Target, a HicA family toxin of a type II toxin-antitoxin system from Planctomycetota: MKRLSGKDMCRALERKGWRFARIKSSHHIYISPDGLRSVPVPVHGNKTLPIGTQRVFMRQTGLSTADL

Starting minibinder: SKSKAKKQAKRLIKLIEAYKGDPDDIIMFAFLVKSVPKLLAMMMRGKATDDDEELVDNTLDDLAEQVKEAAKKGKKKLKKTLKKLKKMVKKAVQ

Here is the predicted structure of the unmutated complex.
């Protein structure tokens, strides 16, 4: 699957209607379109996310490989 | 399977006990740890797919790397947060 950086993940979430809320300790907090869930996206330059971390984000946000 | 769920719960508890990262690092550590109990509960009930089990494996591997990297930093422990995470994991496999 296409590997994403934290920046790439943020852009993918925004395309799917997730909203940036705030930064907390170098994590960009995004809120789901329905406002009920949040995820903390780590942004460290262009460093790609570890595969387990990316897969957890995808499972919890509903992103598919087509959304990457 | 119940057996694999209990094995992975034990592995996860050991990783939580070993974690020595700072407050900035614990946000992602806690997020990943919190993603696992539901999957473990599904494994205990025989409802987990192979993909669910692989996700547990991948997540624990990532957590293991975080524990290793945090140990190099040698920073202050967040004992309250880590105790809460252990409790969640234990509950999932009861």
């Amino acid at each position: 699957m296409k590997r994403l950086s934290g920046k790439d993940m943020c852009r993918a979430l925004e395309r799917k209607g997730w909203r940036f809320a705030r930064i907390k300790s170098s994590h960009h907090i995004y809120i789901s379109p329905d406002g009920l869930r949040s995820v903390p996206v780590p942004v460290h330059g262009n460093k790609t996310l570890p595969i387990g971390t990316q897969r957890v984000f995808m499972r919890q946000t509903g992103l598919s490989t087509a959304d990457l | 399977s119940k057996s694999k769920a209990k094995k992975q719960a034990k592995r996860l508890i050991k990783l939580i006990e070993a974690y020595k990262g700072d407050p900035d690092d614990i946000i992602m550590f806690a997020f990943l740890v919190k993603s696992v109990p539901k999957l473990l509960a599904m494994m205990m009930r025989g409802k987990a797919t192979d993909d669910d089990e692989e996700l547990v494996d991948n997540t624990l591997d990532d957590l293991a790397e975080q524990v290793k990297e945090a140990a190099k930093k040698g920073k202050k422990k967040l004992k309250k947060t880590l105790k809460k995470l252990k409790k969640m994991v234990k509950k999932a496999v009861q």

The binder's second helix lies across the target's strands, around His27 and Pro40, and reaches target Val56 and Phe57. Its third helix follows the target helix bearing Gly52, Thr53, Arg55 and Arg59. All structures and binding effects here are computed, not measured. Edits are always to the binder, and each variant is compared with the parent, the best design so far.

Problem: Third-helix Thr59 rests against target Val56. What is Thr59→Val likely to do to binding?

Solution: Likely enhance it, and this variant becomes the parent. Valine packs on target Gly52 instead. Swapping a hydroxyl for a methyl probably suits this close, nonpolar contact.

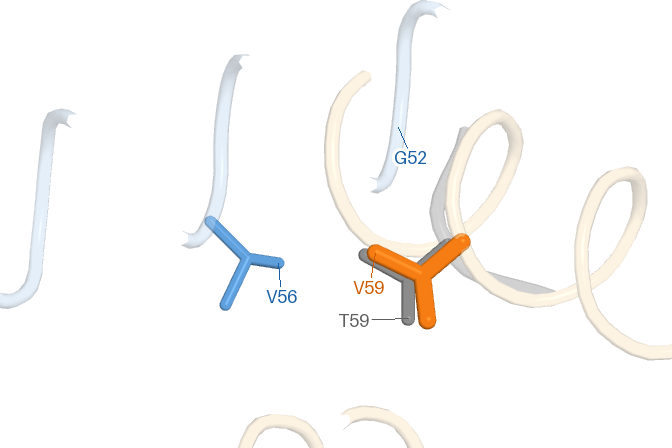
Thr59→Val beside target Gly52 and Val56, with the old side chain gray, the new one orange and the target blue. Only one of the repeated predictions is pictured each time, with dashes for its possible hydrogen bonds; the text goes by what most predictions agree on, which may be fewer bonds.

Problem: Third-helix Asn58 touches target Ile51 and hydrogen-bonds to target Arg55. Assess whether Asn58→Leu damages binding.

Solution: It does; predicted binding suffers badly. Leucine cannot make that bond and only grazes target Pro50, Gly52 and Thr53. Neighbouring contacts also vanish, suggesting that asparagine helps seat the helix.

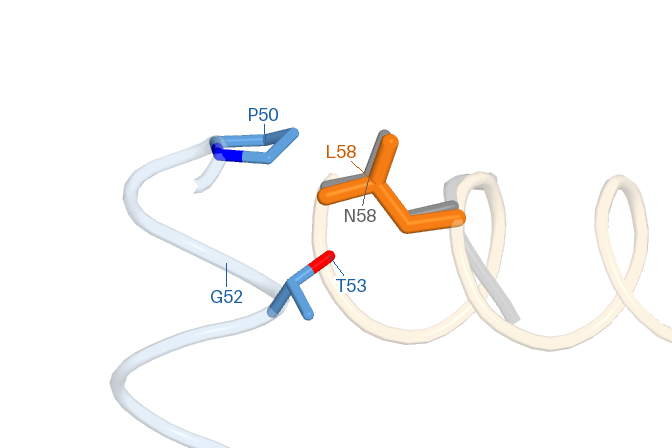
Asn58→Leu near target Pro50, Gly52 and Thr53, with the old binder laid onto the new pose.

Problem: Second-helix Leu32 covers target Thr53 and Val56, while Asn58 bonds to target Arg55. What's the verdict on Leu32→Ser + Asn58→Asp?

Solution: Unfavourable, with much weaker modelled binding. Aspartate forms a salt bridge with target Arg55, but binder Glu54 loses its own, and serine makes no lasting contact. Lost hydrophobic cover may contribute, though the edits cannot be separated.

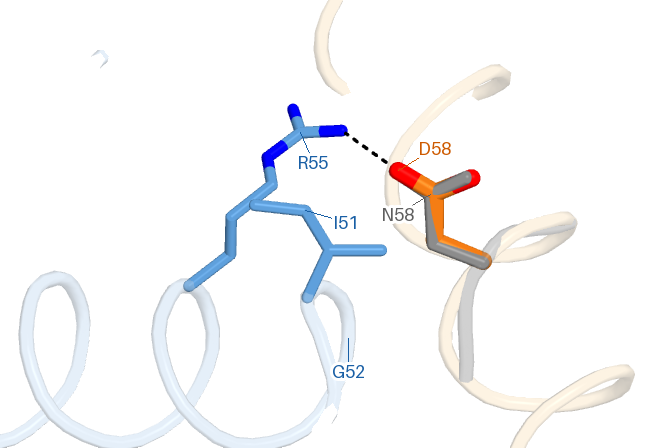
Asn58→Asp with target Ile51, Gly52 and Arg55.

Problem: Third-helix Asp52 forms a salt bridge with target Arg59. Does Asp52→Asn undermine what the parent does well?

Solution: Yes, it is predicted to. Asparagine hardly reaches the arginine, and binder Asp51 loses its bridge there too. With the shape so similar, charge is probably what matters.

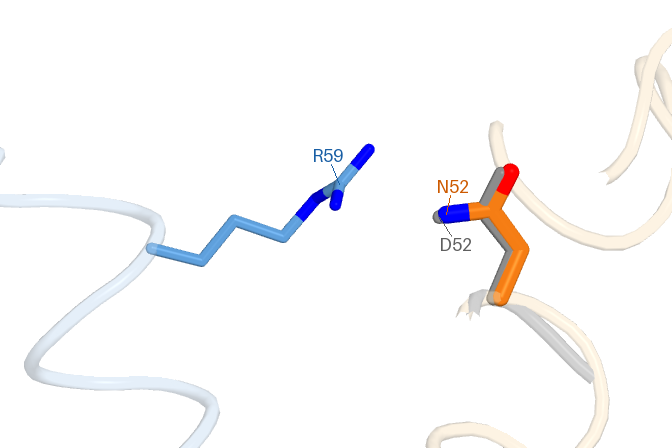
Asp52→Asn beside target Arg59.

Problem: Second-helix Ser35 sits against target Val56. Would the Ser35→Asp variant bind less well than the parent?

Solution: Yes, far less well, by prediction. Aspartate bridges to target Arg59 and hydrogen-bonds to target Gln60, but leaves Val56, while binder Asp51 loses Arg59. The new charge may compete with the existing pairing.

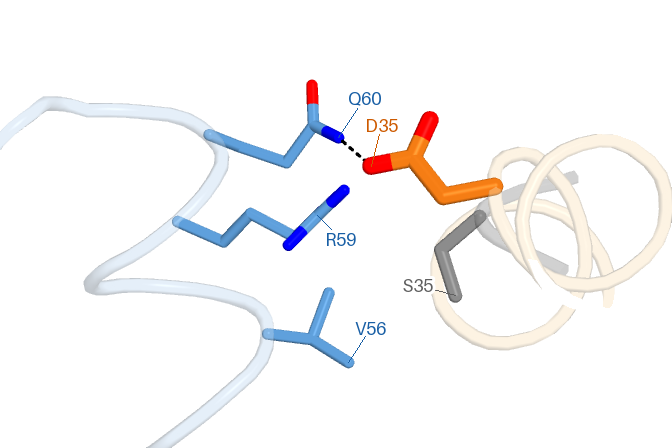
Ser35→Asp among target Val56, Arg59 and Gln60.

Problem: On the second helix, Ile27 contacts target Lys24, His27 and Pro40, and Leu39 brushes target Arg59. What is Ile27→Phe + Leu39→Arg likely to do?

Solution: Likely diminish binding sharply. Phenylalanine keeps target Pro40 but trades Lys24 and His27 for Ile29, and the new arginine lies near target Arg59. Poor fit, charge repulsion or both could be responsible.

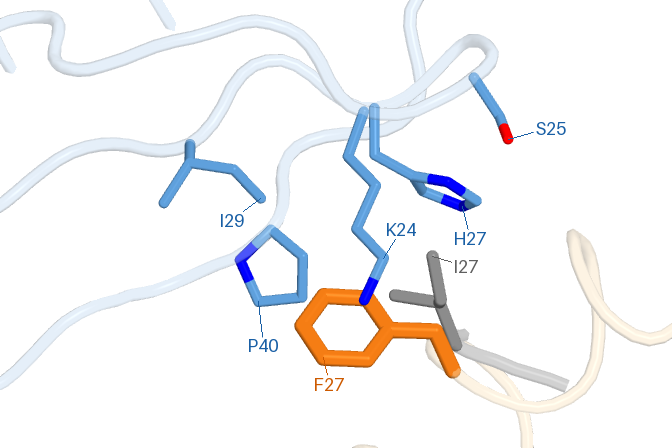
Ile27→Phe with target Lys24, Ser25, His27, Ile29 and Pro40.

Problem: Neither Lys47, in a loop, nor third-helix Gln66 keeps contact with the target. Assess whether Lys47→Glu + Gln66→Met damages binding.

Solution: It doesn't; computed binding improves, and both edits join the parent. Neither new residue engages the target, so contacts don't explain the gain, and neither edit can be credited alone.

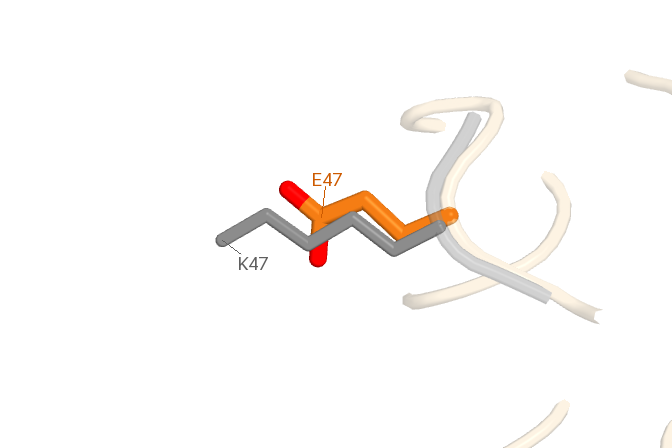
Lys47→Glu, with no target residue close enough to draw.

Problem: Second-helix Met28 contacts target His27, Pro40, Pro42 and Phe57. Third-helix Asp62 touches target Pro50 and Gly52 and hydrogen-bonds to the Gly52 and Thr53 backbone and the Thr53 side chain. What's the verdict on Met28→His + Asp62→Glu?

Solution: Strongly unfavourable for predicted binding. Histidine bonds to target Thr53 but gives up Pro40 and Phe57. Glutamate keeps target Thr53 but loses Gly52, perhaps being too long to cap the start of that helix. Either loss could matter.

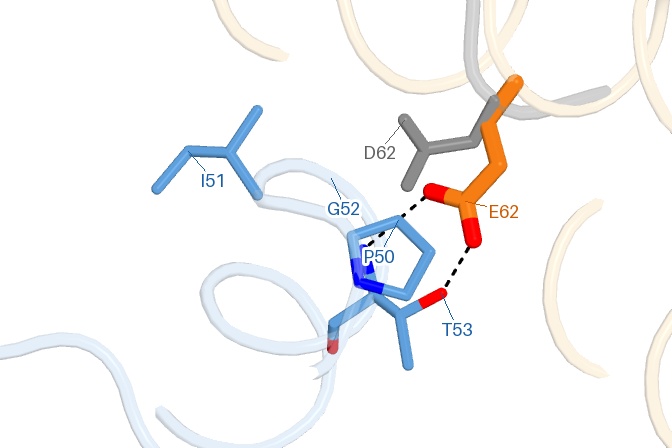
Asp62→Glu beside target Pro50, Ile51, Gly52 and Thr53.

Problem: Fourth-helix Lys90 lies away from the interface. Does Lys90→Val undermine the parent?

Solution: No, modelled binding keeps pace, and the parent stays. Valine also misses the target, which probably explains the indifference.

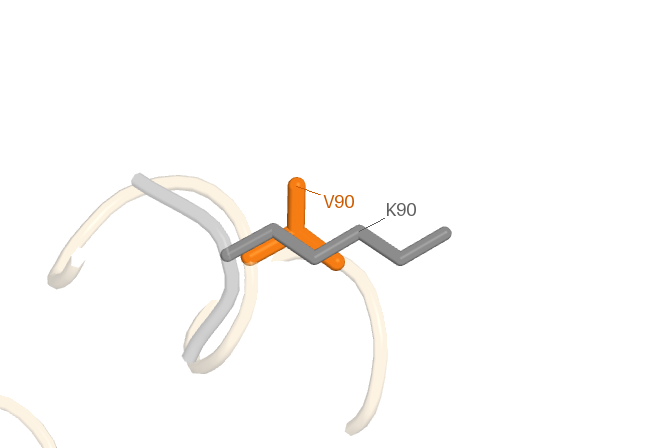
Lys90→Val, with no target residue within drawing range.

Problem: Asp52 pairs with target Arg59, and Asp62 caps the target helix. Would Asp52→Ser + Asp62→Thr bind less well?

Solution: Yes, it is expected to bind much less well. Serine scarcely meets target Arg59, and threonine keeps a bond to target Gly52 but none to Thr53. Both positions plausibly need their negative charge.

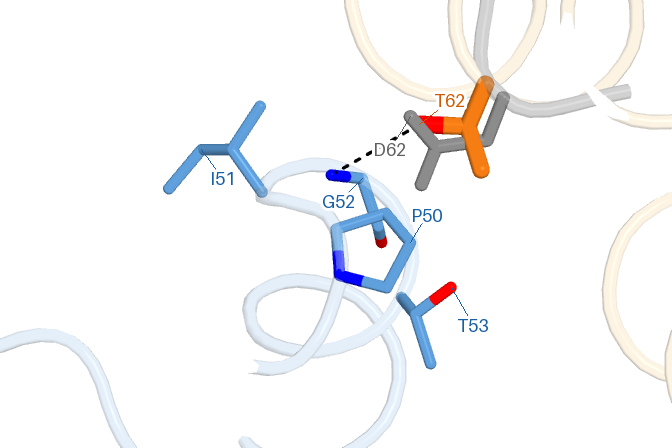
Asp62→Thr beside target Pro50, Ile51, Gly52 and Thr53.

Problem: Second-helix Lys34 and third-helix Ala70 have no stable target contacts. What is Lys34→Leu + Ala70→Leu likely to do to binding?

Solution: Likely diminish it. Neither leucine settles on the target, so the contacts leave this unexplained.

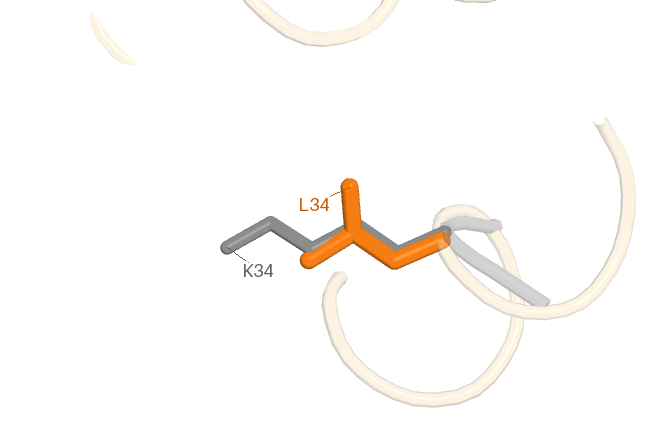
Lys34→Leu, with no target residue near enough to show.

Problem: Second-helix Phe31 nestles among target Val39, Pro40, Val56, Phe57 and Gln60, while Leu39 skims target Arg59. Assess whether Phe31→Ile + Leu39→Tyr damages binding.

Solution: It does; predicted binding suffers. Tyrosine packs against and hydrogen-bonds to target Arg59, but isoleucine retains only target Pro40, and binder Ile27 and Met28 lose contacts. The gain apparently cannot repay the lost packing.

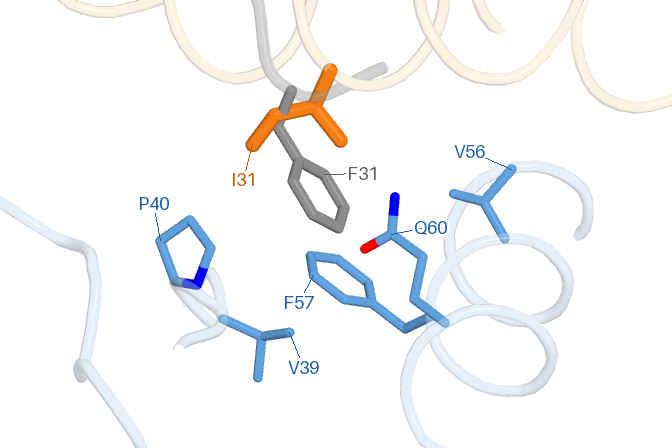
Phe31→Ile facing target Val39, Pro40, Val56, Phe57 and Gln60.

Problem: Leu32 lies on target Thr53 and Val56, near where Asp62 bonds to target Gly52 and Thr53. What's the verdict on Leu32→Phe + Asp62→Glu?

Solution: Unfavourable, with far weaker computed binding. Phenylalanine adds contact with target Gly52, but glutamate makes none of aspartate's hydrogen bonds. Together, the larger side chains may crowd the helix tip.

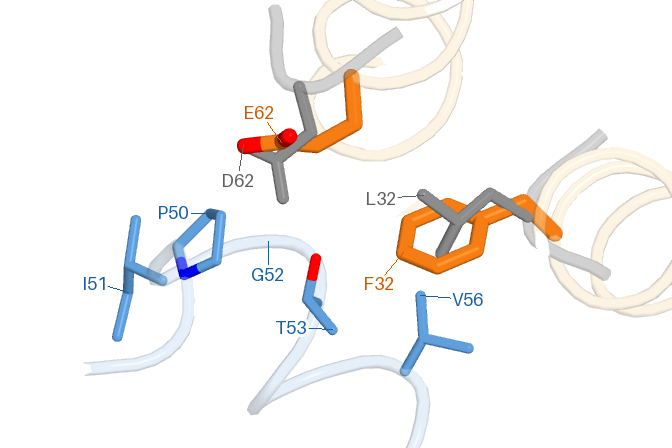
Leu32→Phe + Asp62→Glu around target Pro50, Ile51, Gly52, Thr53 and Val56.

Problem: Ser35 touches target Val56. Does Ser35→Ala undermine the parent?

Solution: No, predicted binding is about level, and the parent is retained. Alanine keeps the same contact, suggesting that small size matters more than the hydroxyl.

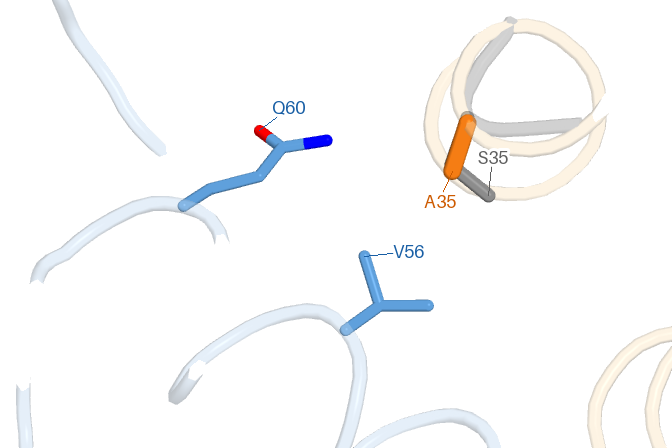
Ser35→Ala near target Val56 and Gln60.

Problem: Third-helix Leu55 lies along target Arg55 and Arg59. Would Leu55→Ala bind less well?

Solution: Yes, less well in the model. Alanine reaches only target Arg59. Although binder Asp51 and Glu54 pick up contacts, leucine's cover of the arginines' hydrocarbon stems is probably missed.

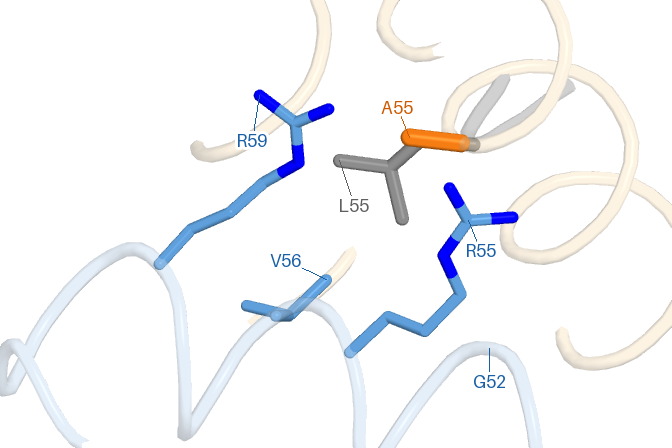
Leu55→Ala with target Gly52, Arg55, Val56 and Arg59.

Problem: Ser35 meets target Val56, and Val59 meets target Gly52. What is Ser35→Val + Val59→Thr likely to do to binding?

Solution: Likely diminish it greatly. The new valine touches target Val56 and Gln60, while threonine returns to Val56, and binder Asn58 and Asp62 lose packing. Undoing the earlier gain probably contributes, and extra bulk at 35 may too.

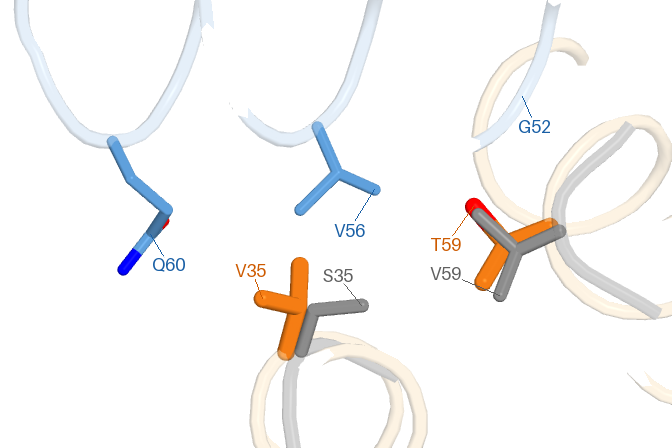
Ser35→Val + Val59→Thr near target Gly52, Val56 and Gln60.

Problem: Phe31 spans the hydrophobic patch between the target's strand and helix. Assess whether Phe31→Met damages binding.

Solution: It does; modelled binding falls steeply. Methionine keeps target Pro40, Phe57 and Gln60 but loses Val39 and Val56. A flexible chain apparently cannot replace the broad, rigid ring.

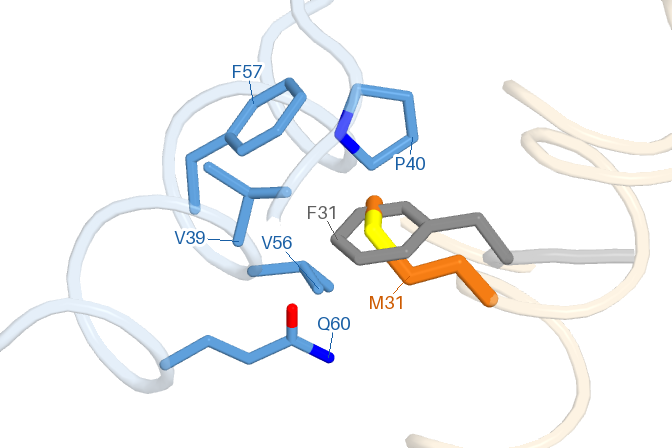
Phe31→Met facing target Val39, Pro40, Val56, Phe57 and Gln60.

Problem: Leu39 grazes target Arg59, and Asn58 contacts target Ile51 and Arg55. What's the verdict on Leu39→Glu + Asn58→Trp?

Solution: Very unfavourable for expected binding. Glutamate bridges to target Arg59, and tryptophan packs on target Ile51 and Arg55 without asparagine's hydrogen bond. Binder Asp51 loses its links to both arginines, so the newcomers seem to disrupt the existing network.

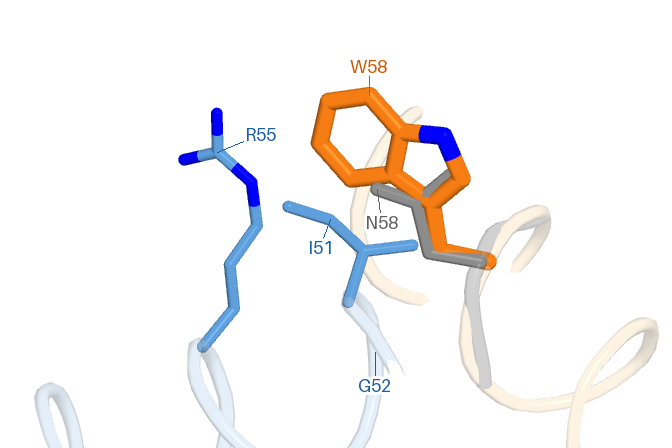
Asn58→Trp beside target Ile51, Gly52 and Arg55.

Problem: Ile27 rests on target Lys24, His27 and Pro40, and Leu55 on target Arg55 and Arg59. Does Ile27→Leu + Leu55→Arg undermine the parent?

Solution: Yes, severely, according to the prediction. Leucine misses target Lys24, and the new arginine presses its positive charge against both target arginines, while binder Asp51 loses its bridge to Arg59. Repulsion is a plausible cause, though not isolated.

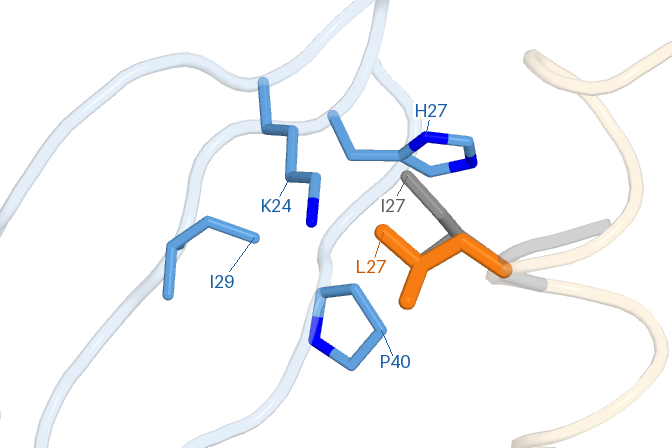
Ile27→Leu with target Lys24, His27, Ile29 and Pro40.

The best design carries Lys47→Glu + Thr59→Val + Gln66→Met and is predicted to bind far better than the start, with a confidently modelled interface: SKSKAKKQAKRLIKLIEAYKGDPDDIIMFAFLVKSVPKLLAMMMRGEATDDDEELVDNVLDDLAEMVKEAAKKGKKKLKKTLKKLKKMVKKAVQ

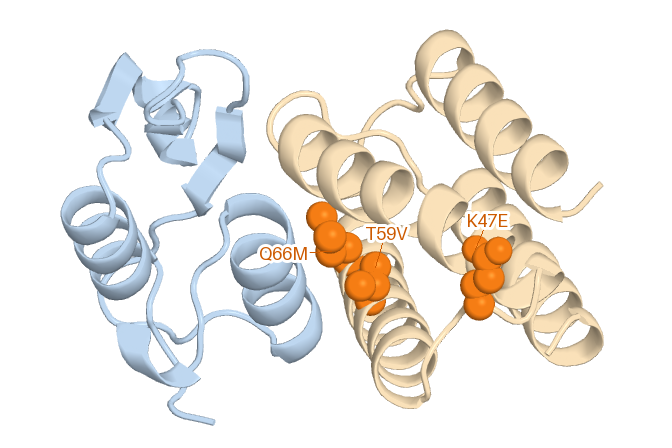
The final complex, with the target pale blue, the binder pale orange and side chains that differ from the start as orange spheres.

Against this target, the predictions favour a hydrophobic second-helix face: aromatic Phe31 over target Val39, Pro40, Val56 and Phe57, flanked by Ile27, Met28 and Leu32, although those flanking residues are only changed in paired edits. Binder position 35 suits a small serine or alanine.

On the third helix, they favour acidic Asp51, Asp52 and Glu54 around target Arg55 and Arg59, with Leu55 along the arginine stems and Asn58 bonding to target Arg55. Nonpolar Val59 fits against target Gly52, and short, charged Asp62 caps the target helix.

They argue against losing the Phe31 ring, neutralising Asp52, shrinking Leu55 or making position 58 hydrophobic. Paired edits also caution against replacing Asp62 or bringing positive charge near the target arginines. An added salt bridge is no sure gain when established contacts are lost alongside it.